Nanobody design against an integrase DNA-binding domain

The target was an integrase DNA-binding domain-containing protein from Enterobacterales.

Target sequence: MALSDTAVRRAKATGKSYTLPDDTGLSLAVAPKGGKSWHFRYYWCGKQKRMSLGQYPEMTLREARQARDQASALLAQGSIRAEFPQRGLLFGAAI

Starting nanobody, numbered sequentially along the chain: QVQLVESGGGLVQAGGSLRLSCAASGFTVRIFNMHWYRQAPGKEREWVAAILGGGSRTHYADSVKGRFTISRDNAKNTVYLQMNSLKPEDTAVYYCNVHLDTDDGSSLAYWGQGTQVTVSS

All structures and binding effects here were computed, not observed.

The first candidate combined His59→Ile in CDR2 with Asp101→Thr and Asp103→Glu in CDR3, and was predicted to be a weaker binder than the starting design. Glu103 preserved the salt bridge and backbone hydrogen bond to target Arg50, Thr101 bonded to the backbone of target Gly92, and position 59 stayed peripheral. Binder His99 and Ser107 both left target Phe84, a possible cost that could not be traced to one substitution.

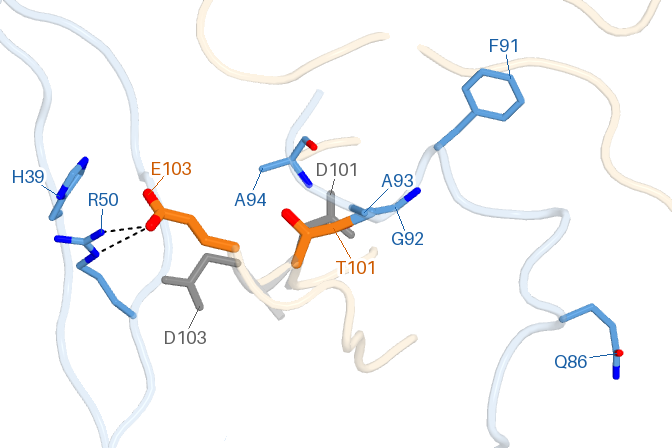
Asp101→Thr and Asp103→Glu near target Arg50 and Gly92, with old side chains gray, new ones orange and target residues blue. Each close-up shows one of several predicted models, with close polar atoms joined by dashes; the description keeps to bonds found in a majority of the models.

With Phe27→Thr and Thr28→His in CDR1 and Ser106→Tyr in CDR3, predicted performance was worse than the starting design's. Phe27 had rested against target Gln70 and Leu74, while Thr28 had hydrogen-bonded to target Gln66 and Gln70, and Ser106 to target Glu83. The variant could not be placed reliably, so what replaced these contacts was unknown.

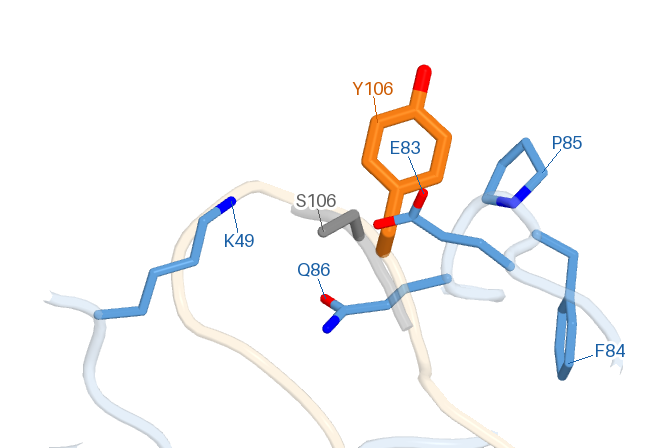
Ser106→Tyr near target Lys49, Glu83 and Gln86.

Thr102→Arg alone gave computed binding indistinguishable from the starting design's. The threonine had touched target Tyr42 and Lys49, with a backbone hydrogen bond to target Gln86. Arginine instead formed a salt bridge with target Glu83 but lay near the positive Lys49, so gains and losses may have cancelled.

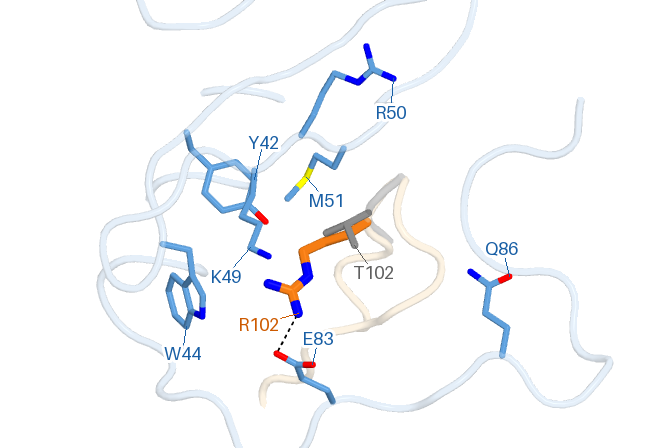
Thr102→Arg near target Tyr42, Lys49 and Glu83.

Ala50→Lys in CDR2, with Thr102→Pro and Asp104→Pro, weakened predicted binding. Binder position 50 stayed out of contact, Pro102 settled against target Trp44, and the salt bridge from Asp104 to target Lys49 disappeared. Proline restricts the backbone, so the pair may have reshaped CDR3, and the nanobody did sit differently.

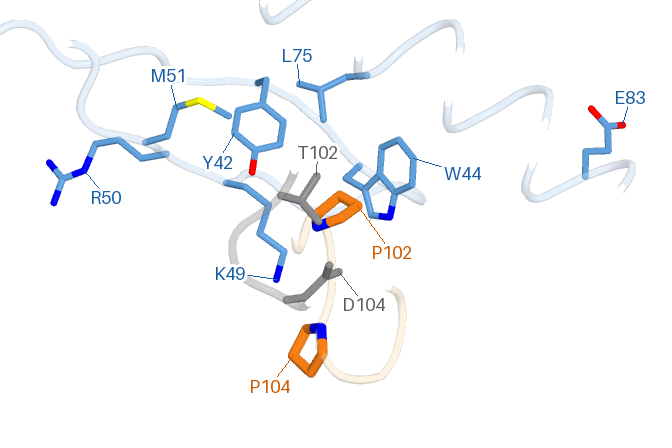
Thr102→Pro and Asp104→Pro near target Trp44 and Lys49.

With His99→Phe alone, the nanobody was expected to grip the target less well. The histidine had lain against target Phe84, whereas the new ring met target Pro85. Binder Thr102, Ser106 and Ser107 also lost contacts, suggesting that the swap disturbed the rest of the loop.

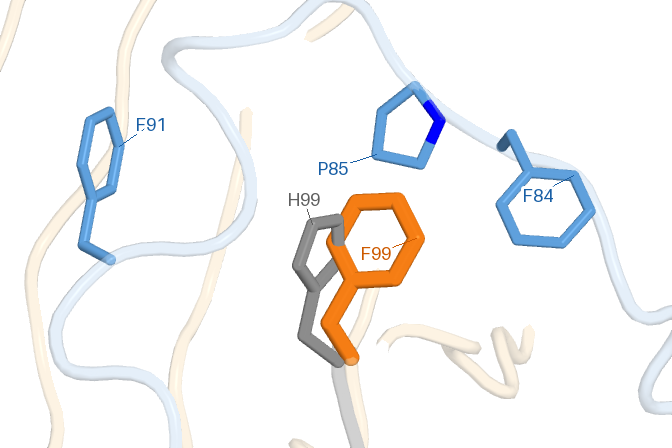
His99→Phe near target Phe84 and Pro85.

The Asp101→Glu, Thr102→Ile and Ser106→Glu variant was a weaker predicted binder than the starting design, still the best so far. Position 101 remained marginal, Ile102 kept only the contact with target Tyr42, and Glu106 left target Glu83 to pair with target Lys49. That salt bridge apparently did not compensate for other changes, including a shifted pose and the separation of binder Tyr110 from target Leu74.

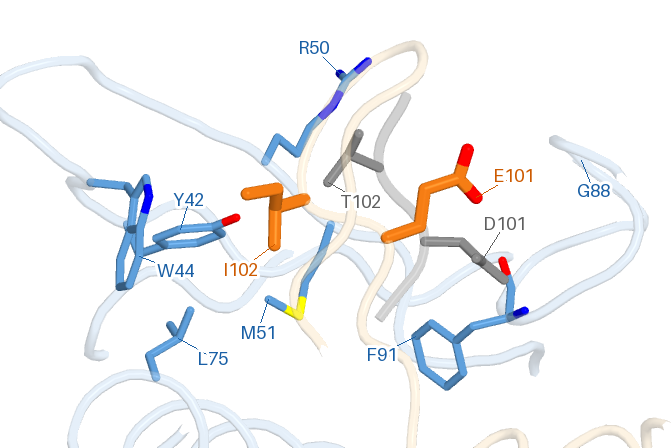
Asp101→Glu and Thr102→Ile near target Tyr42, Arg50 and Met51.

Val98→Ala, at the base of CDR3, performed far worse in the predictions. The valine had pressed against target Leu74, and no reliable complex emerged without it. Alanine may have been too small to cover that leucine or to support the loop.

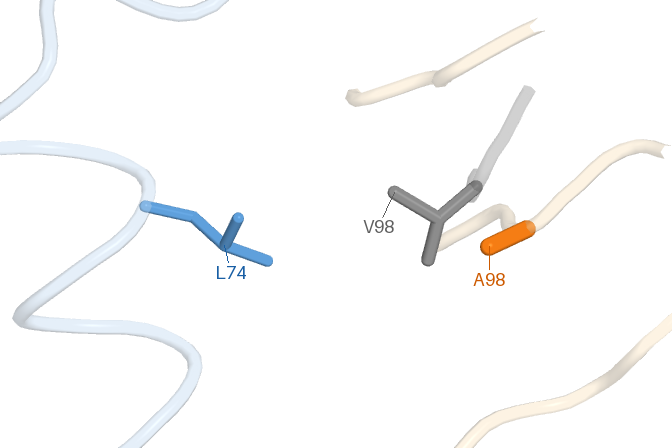
Val98→Ala beside target Leu74.

With Ile31→Val in CDR1, Asp103→Glu and Tyr110→His, modelled binding was indistinguishable from the starting design's. Val31 kept the contact with target Ala67 and added target Met59, while Glu103 again held target Arg50. His110 gave up the tyrosine's packing against target Leu74 and Gln77 for a hydrogen bond to the backbone of target Ser79.

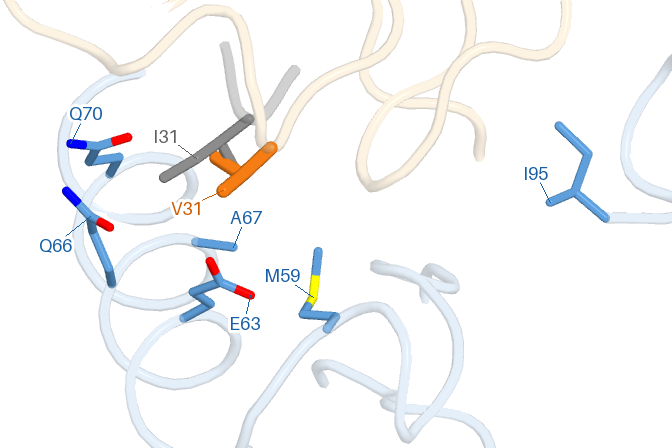
Ile31→Val near target Met59 and Ala67.

Ile31→Phe alone strengthened predicted binding, and this candidate became the best design so far. Isoleucine had packed only against target Ala67, but the ring also reached target Met59, Glu63, Gln66 and Gln70. Broader coverage of this largely helical surface probably explained the gain, since the carbon portions of glutamate and glutamine can also pack against a ring.

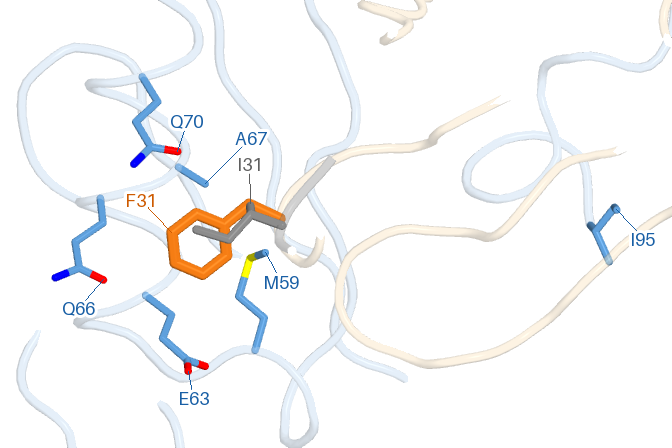
Ile31→Phe near target Met59, Glu63, Gln66, Ala67 and Gln70.

With Gly53→Ala in CDR2, Asp101→Ser and Tyr110→Thr added to the Phe31 design, the expected grip was about the same. Binder positions 53 and 101 made little contact before or after. Tyr110 had by now moved against target Ser79, and threonine merely grazed target Leu74. The pose changed and packing against target Phe91 was lost, without evident penalty.

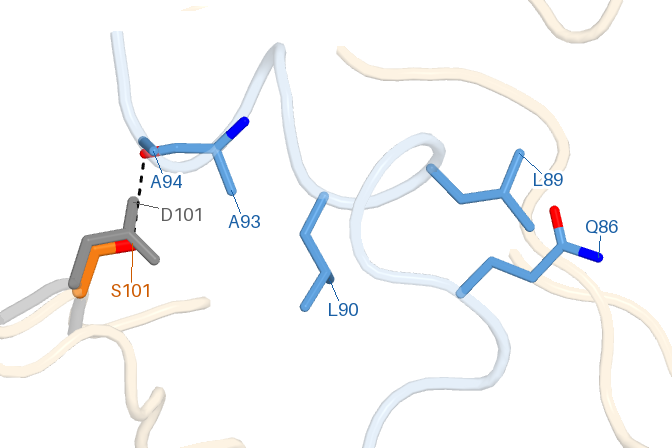
Asp101→Ser near target Gln86 and Ala93.

The Phe31→Pro, Asp103→Leu and Ser106→Leu variant was predicted to be a weaker binder than the best design so far. Pro31 retained only target Ala67. Leu103 kept the backbone hydrogen bond to target Arg50 but could not form the salt bridge, and Leu106 traded a backbone bond with target Gln86 for packing against target Ala82 and Phe84. The lost ring and lost charge were both plausible causes.

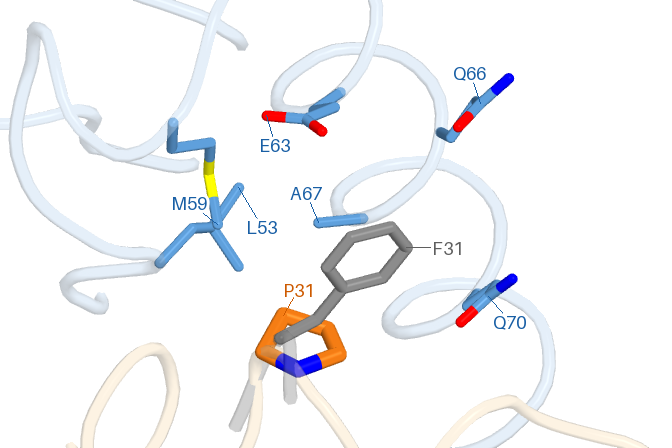
Phe31→Pro near target Met59, Ala67 and Gln70.

Phe32→Leu in CDR1, Arg57→Leu in CDR2 and Gly105→Asn in CDR3 together performed worse than the Phe31 design in the predictions. Leu32 still met target Gln70 and Leu74 but no longer covered target Ala67 and Ala71, whose small side chains leave room for a ring. Asn105 lost the glycine's backbone bond to target Gln86, and position 57 stayed at the fringe.

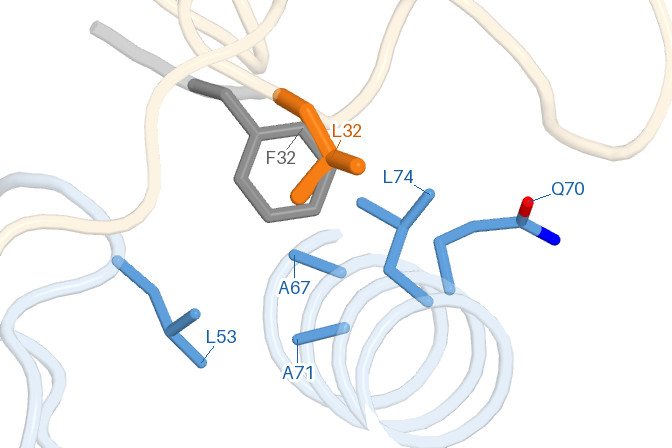
Phe32→Leu near target Ala67, Gln70, Ala71 and Leu74.

With Phe31→Arg, His99→Trp and Ser106→Leu, computed binding was far inferior. Arg31 hydrogen-bonded to target Gln66, Gln70 and the Glu63 backbone but lost target Met59. Trp99 stayed against target Phe84, while Leu106 lost the backbone bond to target Gln86. The nanobody shifted, and the salt bridge from binder Arg30 to target Glu63 broke. The new hydrogen bonds apparently did not offset this disruption.

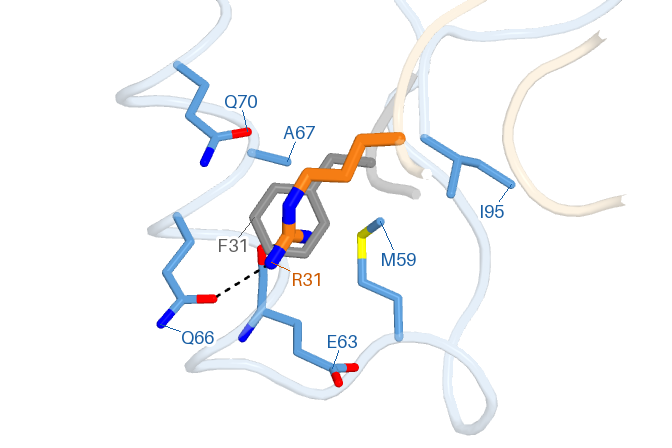
Phe31→Arg near target Glu63, Gln66 and Gln70.

Thr28→Ile, Phe31→Leu and Gly54→Ala left predicted binding about unchanged, and the Phe31 design was retained. Leu31 covered the ring's patch except for target Gln70, which Ile28 packed against in place of the threonine's side-chain hydrogen bond. Ala54 in CDR2 gained packing against target Glu58 and Met59. A large aliphatic residue thus seemed workable at binder position 31, at least in this combination.

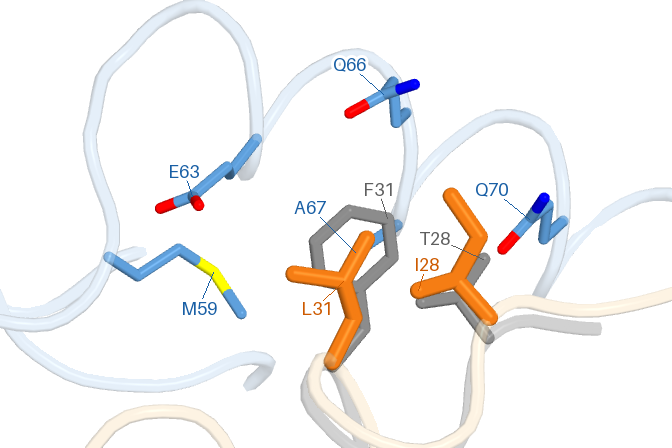
Thr28→Ile and Phe31→Leu near target Met59, Ala67 and Gln70.

With Asp101→Lys, Thr102→Phe and Leu108→Phe, the nanobody was expected to grip the target far better, making this the best design so far. In a shifted pose, Phe102 extended the threonine's contact with target Lys49 to Arg50, Met51 and Leu75. Residue 108 moved from target Trp44, Ile80 and Glu83 to Leu74, Leu75 and Gly78, and the previously marginal residue 101 met target Ile95. The rings probably buried hydrophobic surface between the target's strand and helix, although no substitution was tested separately.

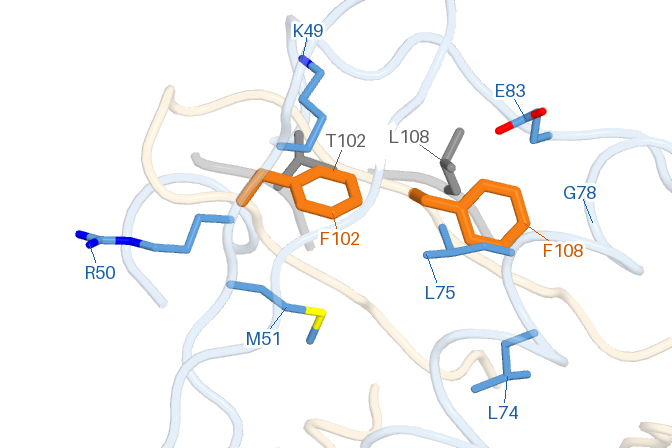
Thr102→Phe and Leu108→Phe near target Met51, Leu74 and Leu75.

The Phe31→Ser, Phe32→Trp and Val98→Phe variant was a far weaker predicted binder than that new design. Ser31 abandoned nearly all of the ring's patch, and Trp32 gained a hydrogen bond to target Gln70 but lost target Leu74. Phe98 still touched that leucine, whereas binder Phe27 and Phe108 no longer did. Lost coverage at position 31 and crowding around Leu74 may both have contributed.

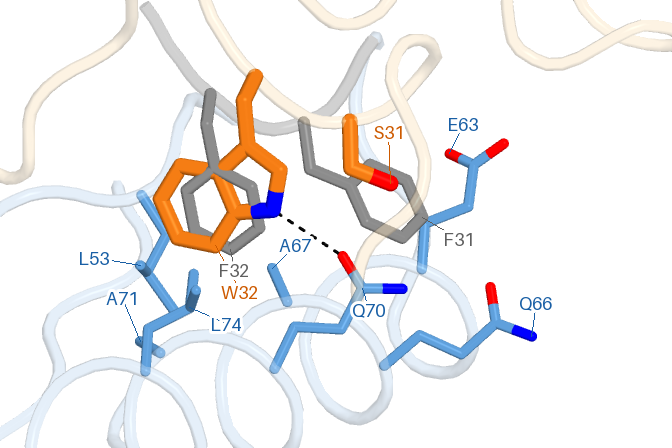
Phe31→Ser and Phe32→Trp near target Ala67, Gln70 and Leu74.

Gly53→Lys, His99→Glu and Ala109→His performed better than the best design so far in the predictions, and were kept. None of the replaced residues had a stable target contact by this stage. Lys53 formed a hydrogen bond to the backbone of target Ser52, His109 brushed target Gln86 and Gly92, and Glu99 stayed out of contact. The pose shifted again, and these sparse contacts did not fully explain the gain.

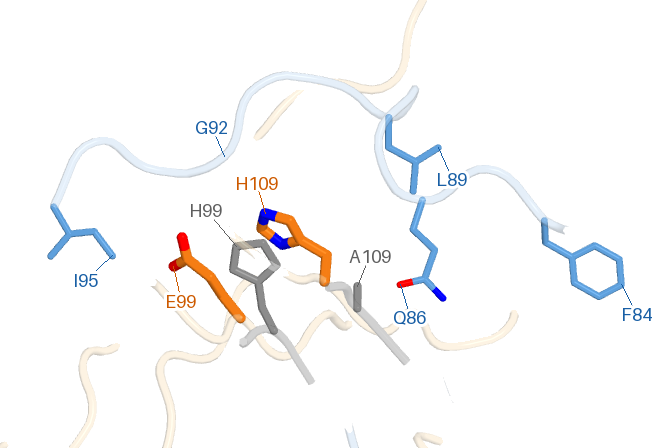
His99→Glu and Ala109→His near target Phe84, Gln86 and Gly92.

This candidate was the best overall, with a confidently modelled interface and far better predicted binding than the starting design. It carried Ile31→Phe, Gly53→Lys, His99→Glu, Asp101→Lys, Thr102→Phe, Leu108→Phe and Ala109→His.

Final sequence: QVQLVESGGGLVQAGGSLRLSCAASGFTVRFFNMHWYRQAPGKEREWVAAILKGGSRTHYADSVKGRFTISRDNAKNTVYLQMNSLKPEDTAVYYCNVELKFDDGSSFHYWGQGTQVTVSS

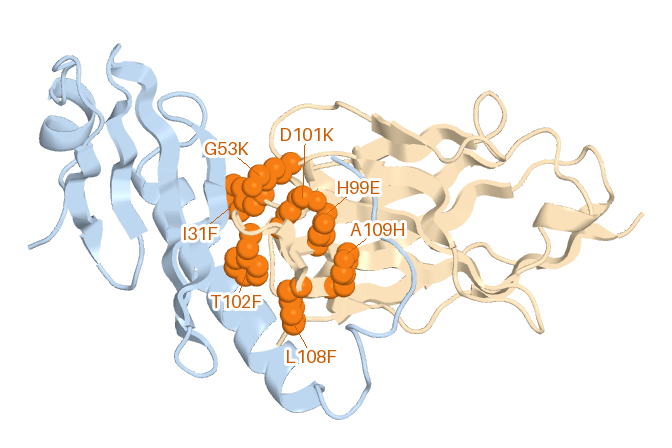
The final complex, with the target pale blue, the binder pale orange and side chains that differ from the start as orange spheres.

The predictions favored hydrophobic coverage of the target's helical face from Glu63 to Leu75 and of nearby Met51. In CDR1, that meant phenylalanine, or possibly leucine, at position 31, supported by Phe27 and Phe32. Binder Val2, Val98, Leu100 and Tyr110 gathered around target Leu74, and the largest gain came with phenylalanines at 102 and 108, alongside Lys101.

Polar contacts bordered this core. The favored design paired binder Arg30 with target Glu63, Thr28 with target Gln70, Lys53 with the backbone of target Ser52, Asp103 with target Arg50, and Asp104 and Ser106 with target Lys49. Glutamate preserved the same contacts at binder position 103.

The predictions argued most directly against shrinking binder Val98 or placing phenylalanine at 99. Less certainly, because they appeared only in combinations, they disfavored aromatic bulk at 98, tryptophan at 99, prolines at 102 and 104, replacing Phe27 or Phe32, and serine, proline or arginine at 31.